Nanobody variants against an alphaproteobacterial endonuclease

The target was an endonuclease from Alphaproteobacteria, possibly a single domain of it: MAEHSVAARYELQGCSLLESRWRGLAGEIDLIFRDGDEIVFVEVKKSTSHAQASYRLGRQQMDRICLAALEFADGIDGGRAVPMRFDAALVDGLGRVDIIHNAFGMN

The starting binder was a nanobody, numbered here sequentially rather than by an antibody scheme: EVQLVESGGGLVQPGRSLTLSCAASGFIFSIIVWGWYRQAPGKQRELVAAIIDNETLYADSVKGRFTISRDNAKNSIYLQMNSLRPEDTALYYCAALSLGRQTLAYWGQGTQVTVSS

Co-folded model of the target and the binder:
Amino acid sequence: MAEHSVAARYELQGCSLLESRWRGLAGEIDLIFRDGDEIVFVEVKKSTSHAQASYRLGRQQMDRICLAALEFADGIDGGRAVPMRFDAALVDGLGRVDIIHNAFGMN
Amino acid sequence: EVQLVESGGGLVQPGRSLTLSCAASGFIFSIIVWGWYRQAPGKQRELVAAIIDNETLYADSVKGRFTISRDNAKNSIYLQMNSLRPEDTALYYCAALSLGRQTLAYWGQGTQVTVSS
Repeated sequence: MAEHSVAARYELQGCSLLESRWRGLAGEIDLIFRDGDEIVFVEVKKSTSHAQASYRLGRQQMDRICLAALEFADGIDGGRAVPMRFDAALVDGLGRVDIIHNAFGMN
Repeated sequence: EVQLVESGGGLVQPGRSLTLSCAASGFIFSIIVWGWYRQAPGKQRELVAAIIDNETLYADSVKGRFTISRDNAKNSIYLQMNSLRPEDTALYYCAALSLGRQTLAYWGQGTQVTVSS
């Protein structure tokens, strides 16, 4: 499964899986990891090409994921600001995974 | 060191109204989500209402009774709670998500709302 391959990739990089297919009020998050002090939310997308290295999440997906992420992170760090990262994992038909860190293009 | 501060909680009779307020203690760059959450004793914490840009979202249990709003001039959000019921009793928290060089989630300490029959 694409999500299984993605999770293995993140775990090899030292991240710990917190949840898969987690559903909040605003929607579902495919994978959630802890990477040190940071919580990483990952959207898994099937892709026909890894040429999309600058891929960004669409506005509707971004809104859904942000609201769900805020819901998930509730209470994690006792009132301190919680660092987060939003990634996209592109998986092609051959099972190759390309991870795009900080796939939200907000700057 | 920016903190969210809730106010407006209290003890009210069923059917009455309350307005909750939430203000940031300083500047938070590029807030993209504001939300109100609540947690009652023995229950899971739940999202009550949220604002993303110009769109609002409400939990089914509060639709038609609660209204979330934003005042950008005061860097604040509000939750107007009408037709309060005993099951609305909870500790209410505001939250914000900022999207800048680092994405940060902020949470307040909560304000207690008690609806006593």

All structures and binding effects below were computed, not measured, and may be mistaken.

The site had two parts. A helical face of the target presented Cys66, Leu67 and Leu70, flanked by the charged Arg59, Asp63, Glu71 and Asp74. The nanobody covered it with framework residues and all three binding loops, CDR1 to CDR3. Alongside lay a target strand, from Ala81 to Phe86, whose backbone formed hydrogen bonds with that of CDR3. Each trial was built on the running best and compared with it, beginning with the starting design.

Trial 1 made p.Thr103Ser in CDR3, where the threonine shared a backbone hydrogen bond with target Met84 and lay against Met84 and Phe86. Predicted binding was essentially unchanged, and the mutation was not kept. Serine preserved these contacts, and binder Leu99 also reached target Phe86. The threonine methyl group appeared dispensable, as suits a hydrogen bond made through the main chain.

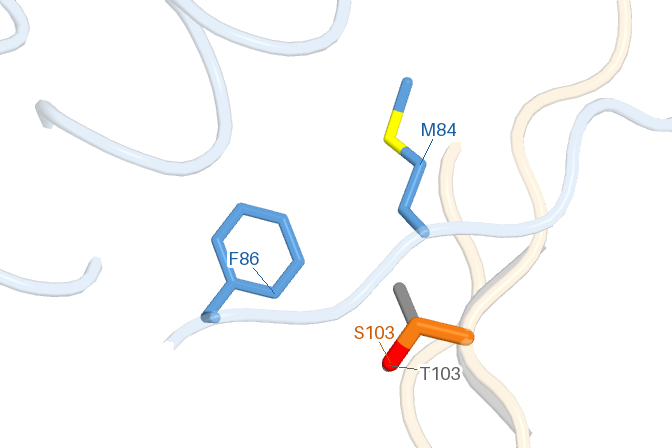
The site of p.Thr103Ser, with the old side chain in gray, the new one in orange, and target Met84 and Phe86 in blue. Here and below, any dashes link polar atoms that lie close in one sampled model; the discussion ignores those that don't recur across predictions.

Trial 2 reversed a CDR2 charge with p.Asp53Lys. The aspartate had formed a salt bridge with target Arg59 while sitting near the negative target Asp63. The variant performed about equally in silico, so the starting design stayed. Lysine bridged to Asp63 and lay close to Arg59, apparently exchanging one pairing of attraction and repulsion for another.

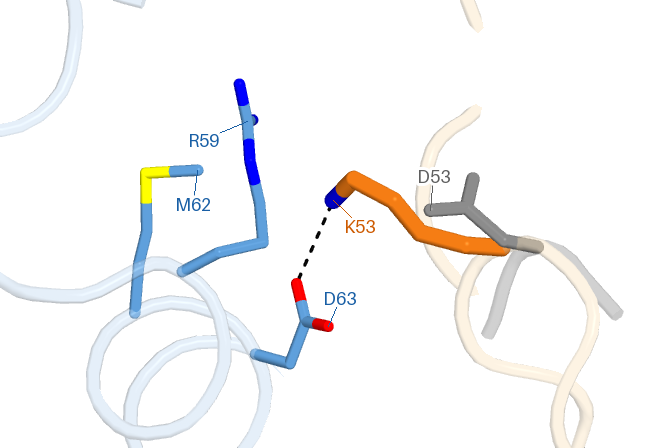
The p.Asp53Lys mutation beside target Arg59, Met62 and Asp63.

In trial 3, p.Leu104Ile altered a CDR3 residue that rested on Ala81 and Pro83 of the target strand. The variant outperformed the starting design in silico and became the running best. Isoleucine touched only Ala81, and binder Ile32 eased away from target Cys66, but target Arg80 gained a backbone hydrogen bond with binder Trp107 and a contact with binder Gln109. Side chains branched at the beta carbon favor an extended backbone, which may have helped lengthen the strand pairing.

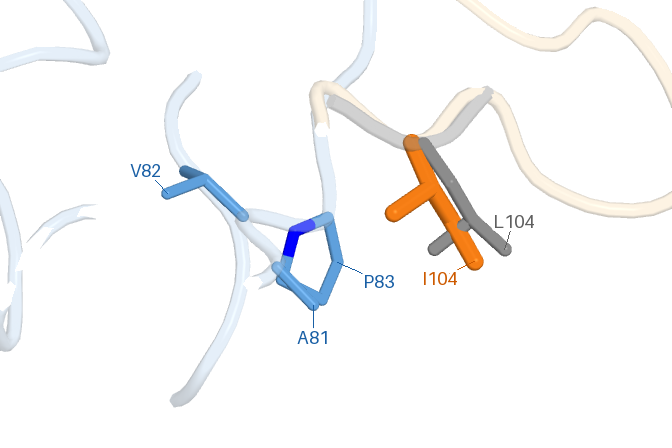
The p.Leu104Ile mutation with target Ala81, Val82 and Pro83.

Trial 4 combined p.Ile32Val/p.Ala50Ser/p.Gln102Tyr, one mutation in each loop. Binder Ile32 had grazed target Cys66, while Ala50 and Gln102 had touched target Leu67 and Pro83, respectively. Predicted binding was much weaker, and the set was dropped. No reliable complex emerged, so there were no new contacts to read. A hydroxyl beside a leucine or a bulky ring beside the strand could have been costly, but no single mutation could be blamed.

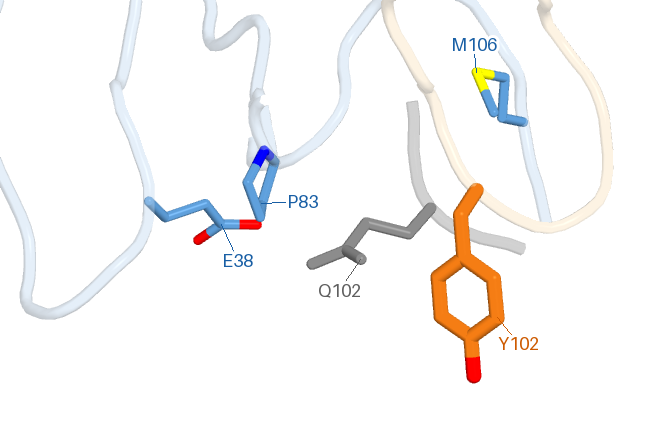
The p.Gln102Tyr mutation with target Glu38, Pro83 and Met106.

Trial 5 introduced p.Ala105Gln in CDR3. The alanine had touched target Met84 and made a backbone hydrogen bond with target Val82. This variant was expected to be a far weaker binder and was discarded. Its position on the target was uncertain. A plausible reason was that the polar amide faced a largely nonpolar surface, where it would shed water without finding new hydrogen-bond partners.

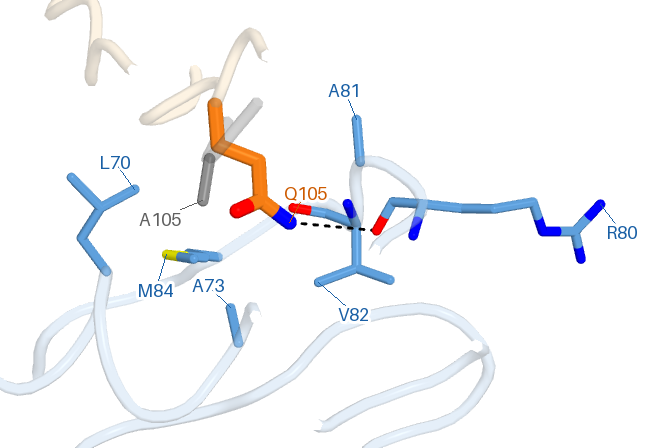
The p.Ala105Gln mutation among target Leu70, Ala73, Val82 and Met84.

Trial 6 enlarged three side chains with p.Val33Leu/p.Ala95Ile/p.Thr103Trp. Val33 in CDR1 and Ala95 in CDR3 had both touched target Leu70, and Thr103 had lain along the target strand. The combination underperformed in silico and was not kept. Binder Leu33 added target Leu67, Ile95 stayed on target Leu70, and Trp103 kept its strand contacts while spreading onto target Cys66, Phe104 and Met106. The added bulk may have crowded the interface, although the three effects could not be separated.

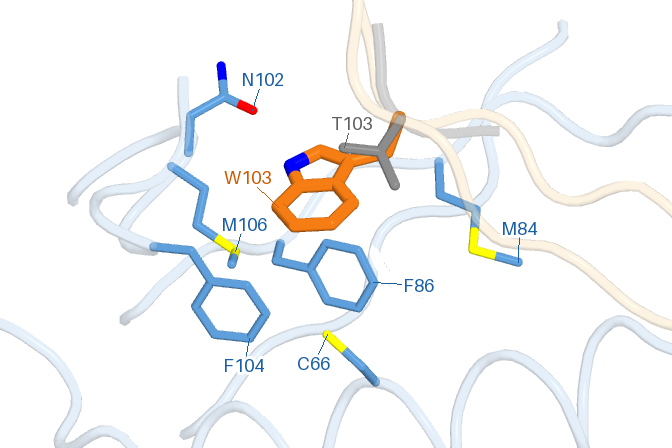
The p.Thr103Trp mutation with target Cys66, Met84, Phe86, Phe104 and Met106.

Trial 7 made p.Ala95Trp alone, replacing the binder methyl group that met target Leu70. Predicted binding was weaker, and alanine stayed. The tryptophan covered target Leu70, Glu71 and Asp74, while binder Trp107 gained contacts with target Ala73, Arg80 and Val82. More contact did not mean a better fit, perhaps because the ring screened acidic groups from water.

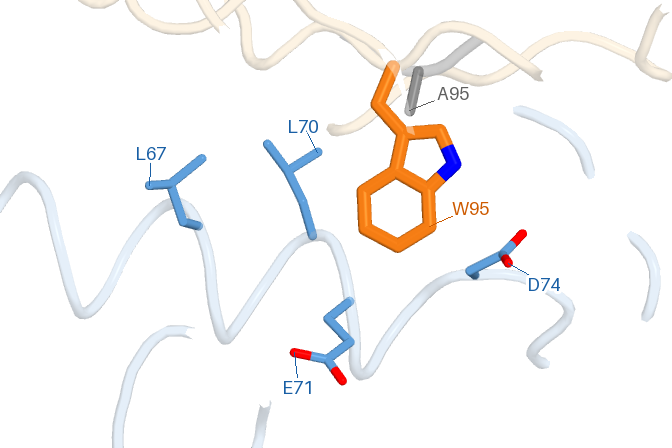
The p.Ala95Trp mutation facing target Leu67, Leu70, Glu71 and Asp74.

In trial 8, p.Gln102Trp replaced the CDR3 glutamine that lay against target Pro83. The variant underperformed the running best in silico and was set aside. Tryptophan found no consistent partner on the target, so the change probably traded a useful contact for an exposed aromatic ring.

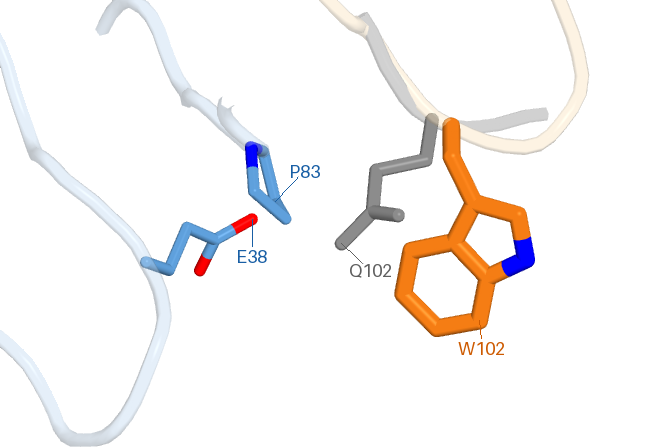
The p.Gln102Trp mutation near target Glu38 and Pro83.

Trial 9 brought together p.Asn54Asp/p.Leu57Ile/p.Thr103Ser. In CDR2, Asn54 had made no lasting target contact and Leu57 had only brushed target Leu67, while Thr103 in CDR3 had touched target Met84 and Phe86. The variant was expected to be a stronger binder, and all three mutations passed into the running best. Each new residue behaved much like its predecessor, and binder Leu99 gained target Phe86. That contact had also appeared in trial 1 without benefit, so the contacts left the improvement unexplained.

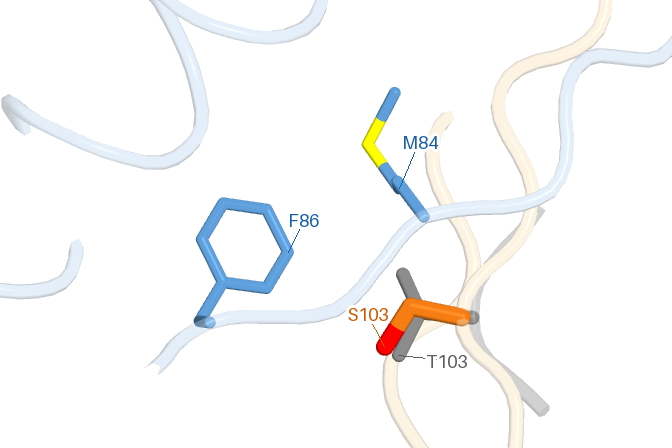
The p.Thr103Ser mutation of trial 9 beside target Met84 and Phe86.

Trial 10 placed p.Leu97Trp in CDR3, where the leucine spanned target Cys66 on the helix and Met84 and Phe86 on the strand. Predicted binding was far weaker, and leucine was retained. The nanobody adopted a different pose, with its Trp97 on target Leu67 and Leu70. The space between helix and strand seemed unable to accommodate the large, rigid ring.

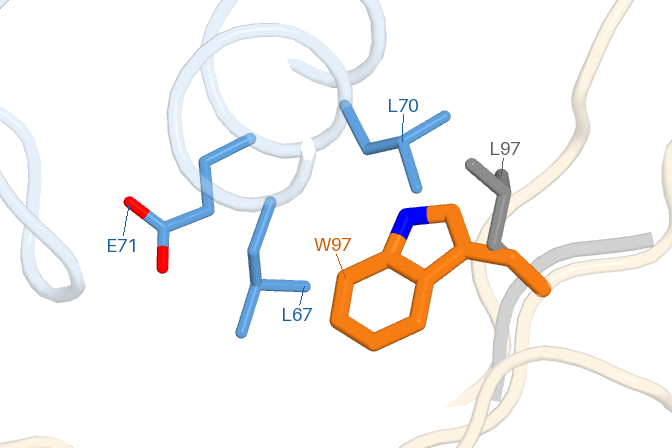
The p.Leu97Trp mutation with target Leu67, Leu70 and Glu71, the old binder superimposed on the new pose.

Trial 11 reversed one part of trial 9 with p.Ile57Leu, at a binder residue in faint contact with target Leu67. The reversion underperformed in silico, so isoleucine stayed. Leucine skimmed target Leu25, Ala26 and Leu67. Binder Tyr37 and Ala50 gained helix contacts, but binder Trp107 lost a hydrogen bond to the backbone of target Leu70. This suggested that Ile57 had contributed in trial 9, possibly by influencing how the nanobody sat on the helix.

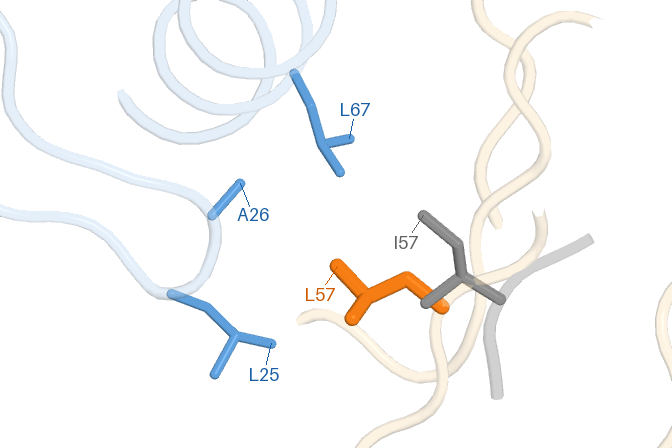
The p.Ile57Leu mutation near target Leu25, Ala26 and Leu67.

Trial 12 tested p.Val33Met at the CDR1 residue resting on target Leu70. The result was expected to be a weaker binder and was not carried forward. Methionine touched target Cys66 and Leu67 instead of Leu70. A compact side chain seemed to suit this spot better than a longer one, a reading also compatible with trial 6.

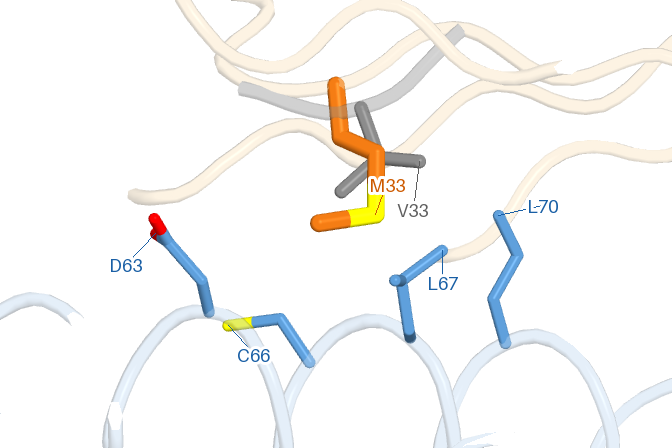
The p.Val33Met mutation with target Asp63, Cys66, Leu67 and Leu70.

Trial 13 made p.Ala105Leu, at the CDR3 alanine that touched target Met84 and bonded to the backbone of target Val82. Predicted binding was stronger, and the variant became the running best. Leucine kept both interactions and reached target Leu70. Binder Tyr37 also engaged Leu70 and binder Val33 gained target Cys66, although binder Ala95 left Leu70 and binder Arg45 lost its salt bridge to target Asp74. Leucine probably filled a nonpolar gap between strand and helix, which implied that the difficulty with glutamine had been polarity more than size.

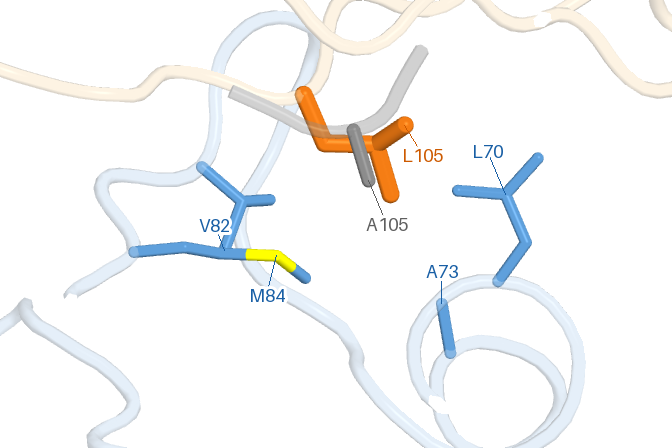
The p.Ala105Leu mutation among target Leu70, Ala73, Val82 and Met84.

Trial 14 combined p.Ala59Val/p.Leu97Asp/p.Ser103Ile. Ala59 in CDR2 had just reached target Leu25, and binder Leu97 had touched target Cys66, Leu70 and Phe86. Binder Ser103 had paired with the backbone of target Met84 and touched Phe86. The variant underperformed greatly in silico and was dropped. It yielded no dependable binding geometry. A carboxylate in the nonpolar surroundings of position 97 was the likeliest cause, though this trial did not isolate it.

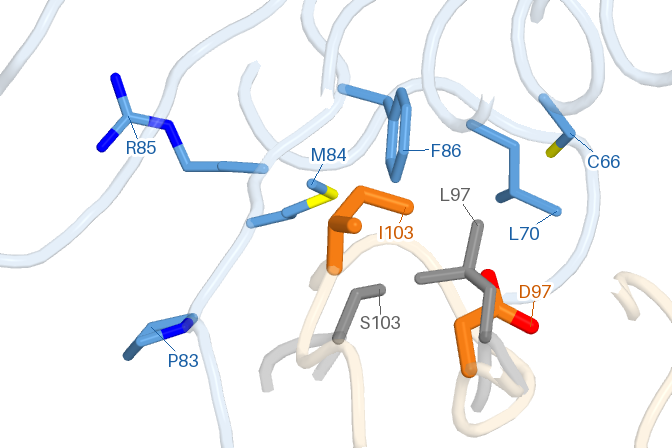
The p.Leu97Asp/p.Ser103Ile mutations with target Cys66, Leu70, Met84 and Phe86, the variant superimposed on the earlier pose.

Trial 15 made p.Glu55Arg/p.Ile104Lys/p.Leu105Ala. Glu55 in CDR2 had lain on target Leu67, near the like charge of Asp63. In CDR3, Ile104 had touched target Ala81, and Leu105 had spanned target Leu70 and Met84. Predicted binding was much weaker, and none of the mutations was kept. In a shifted pose, binder Arg55 bridged to target Asp63 but approached target Arg59, Lys104 still touched target Ala81, and Ala105 fell short of target Leu70. Removing two previously favorable side chains probably outweighed any new salt bridges, but the share of each mutation was unknown.

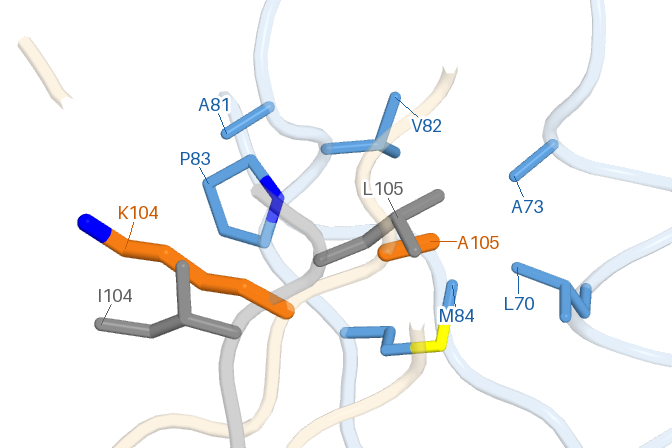
The p.Ile104Lys/p.Leu105Ala mutations with target Leu70, Ala81, Val82 and Met84.

In trial 16, p.Ile52Val shortened a CDR2 side chain that lay on target Asp63 and Leu67. The variant was expected to bind about as well as the running best, which stayed in place. Valine made the same contacts, suggesting that the extra carbon contributed little.

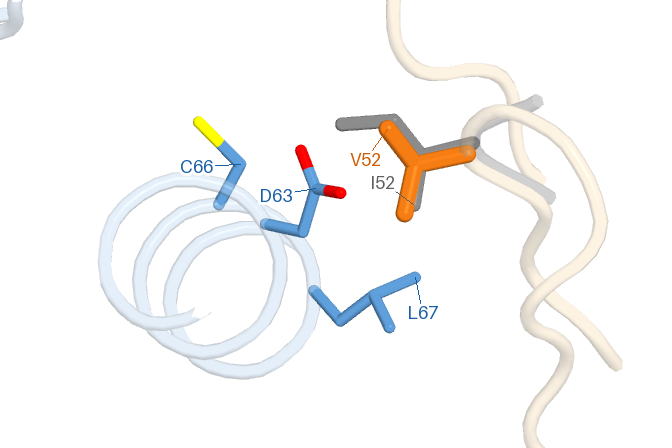
The p.Ile52Val mutation beside target Asp63, Cys66 and Leu67.

Trial 17 introduced p.Leu97Arg at the CDR3 leucine lodged among target Cys66, Leu70 and Phe86. It underperformed in silico by a wide margin and was rejected. The nanobody could not be placed with any certainty. As with aspartate, burying a charge among nonpolar groups was probably too costly, and the length of arginine may have added to the penalty.

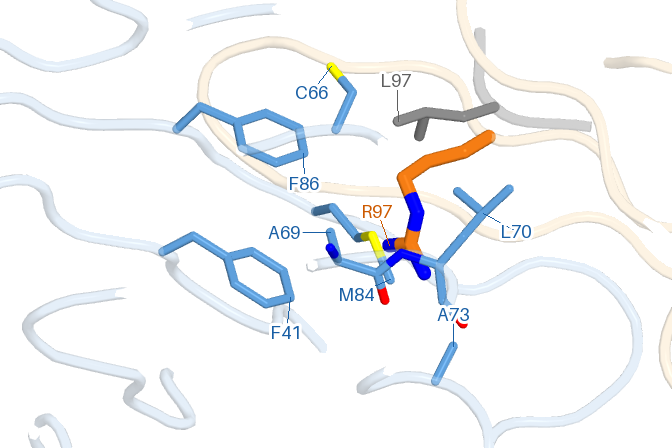
The p.Leu97Arg mutation with target Cys66, Leu70, Met84 and Phe86, the variant superimposed on the earlier pose.

The best design overall came from trial 13. It carried p.Asn54Asp/p.Leu57Ile/p.Thr103Ser/p.Leu104Ile/p.Ala105Leu, had a confidently modelled interface and far outperformed the starting design in silico. Its sequence was: EVQLVESGGGLVQPGRSLTLSCAASGFIFSIIVWGWYRQAPGKQRELVAAIIDDETIYADSVKGRFTISRDNAKNSIYLQMNSLRPEDTALYYCAALSLGRQSILYWGQGTQVTVSS

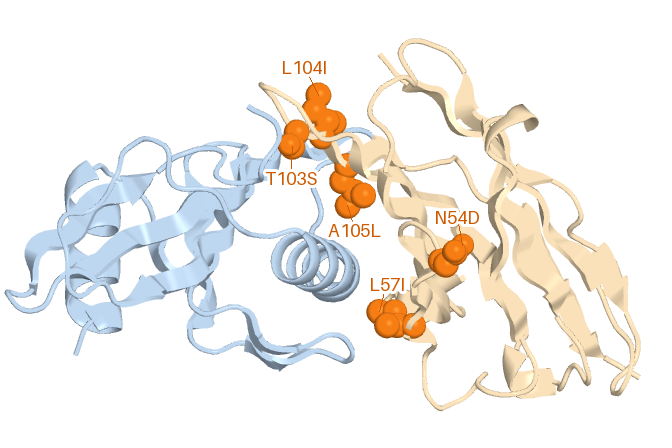
The whole final complex, with the target in pale blue, the binder in pale orange and the side chains that differ from the start as orange spheres.

Taken together, the predictions favored a binder that paired with the target strand and filled the nonpolar space between strand and helix. Binder Ser103, Leu105 and Trp107 made backbone hydrogen bonds with target Met84, Val82 and Arg80, respectively. Along this stretch of the binder, position 103 accepted serine or threonine, and 104 favored isoleucine over leucine. Positions 97 and 105 both favored leucine, a medium aliphatic side chain that reached target Leu70 as well as the strand. Against the helix, the binder did best with a compact valine at 33, a small alanine at 95 and isoleucine at 57. Position 52 tolerated valine, and 53 accepted either charge beside target Arg59 and Asp63.

The predictions disfavored a charge or a large ring at binder position 97, a polar amide at 105, methionine at 33 and tryptophan at 95. They also disfavored tryptophan at 102, where the retained glutamine ended up hydrogen-bonded to target Glu38. Fitting the size and polarity of each side chain to its site counted for more than adding contacts.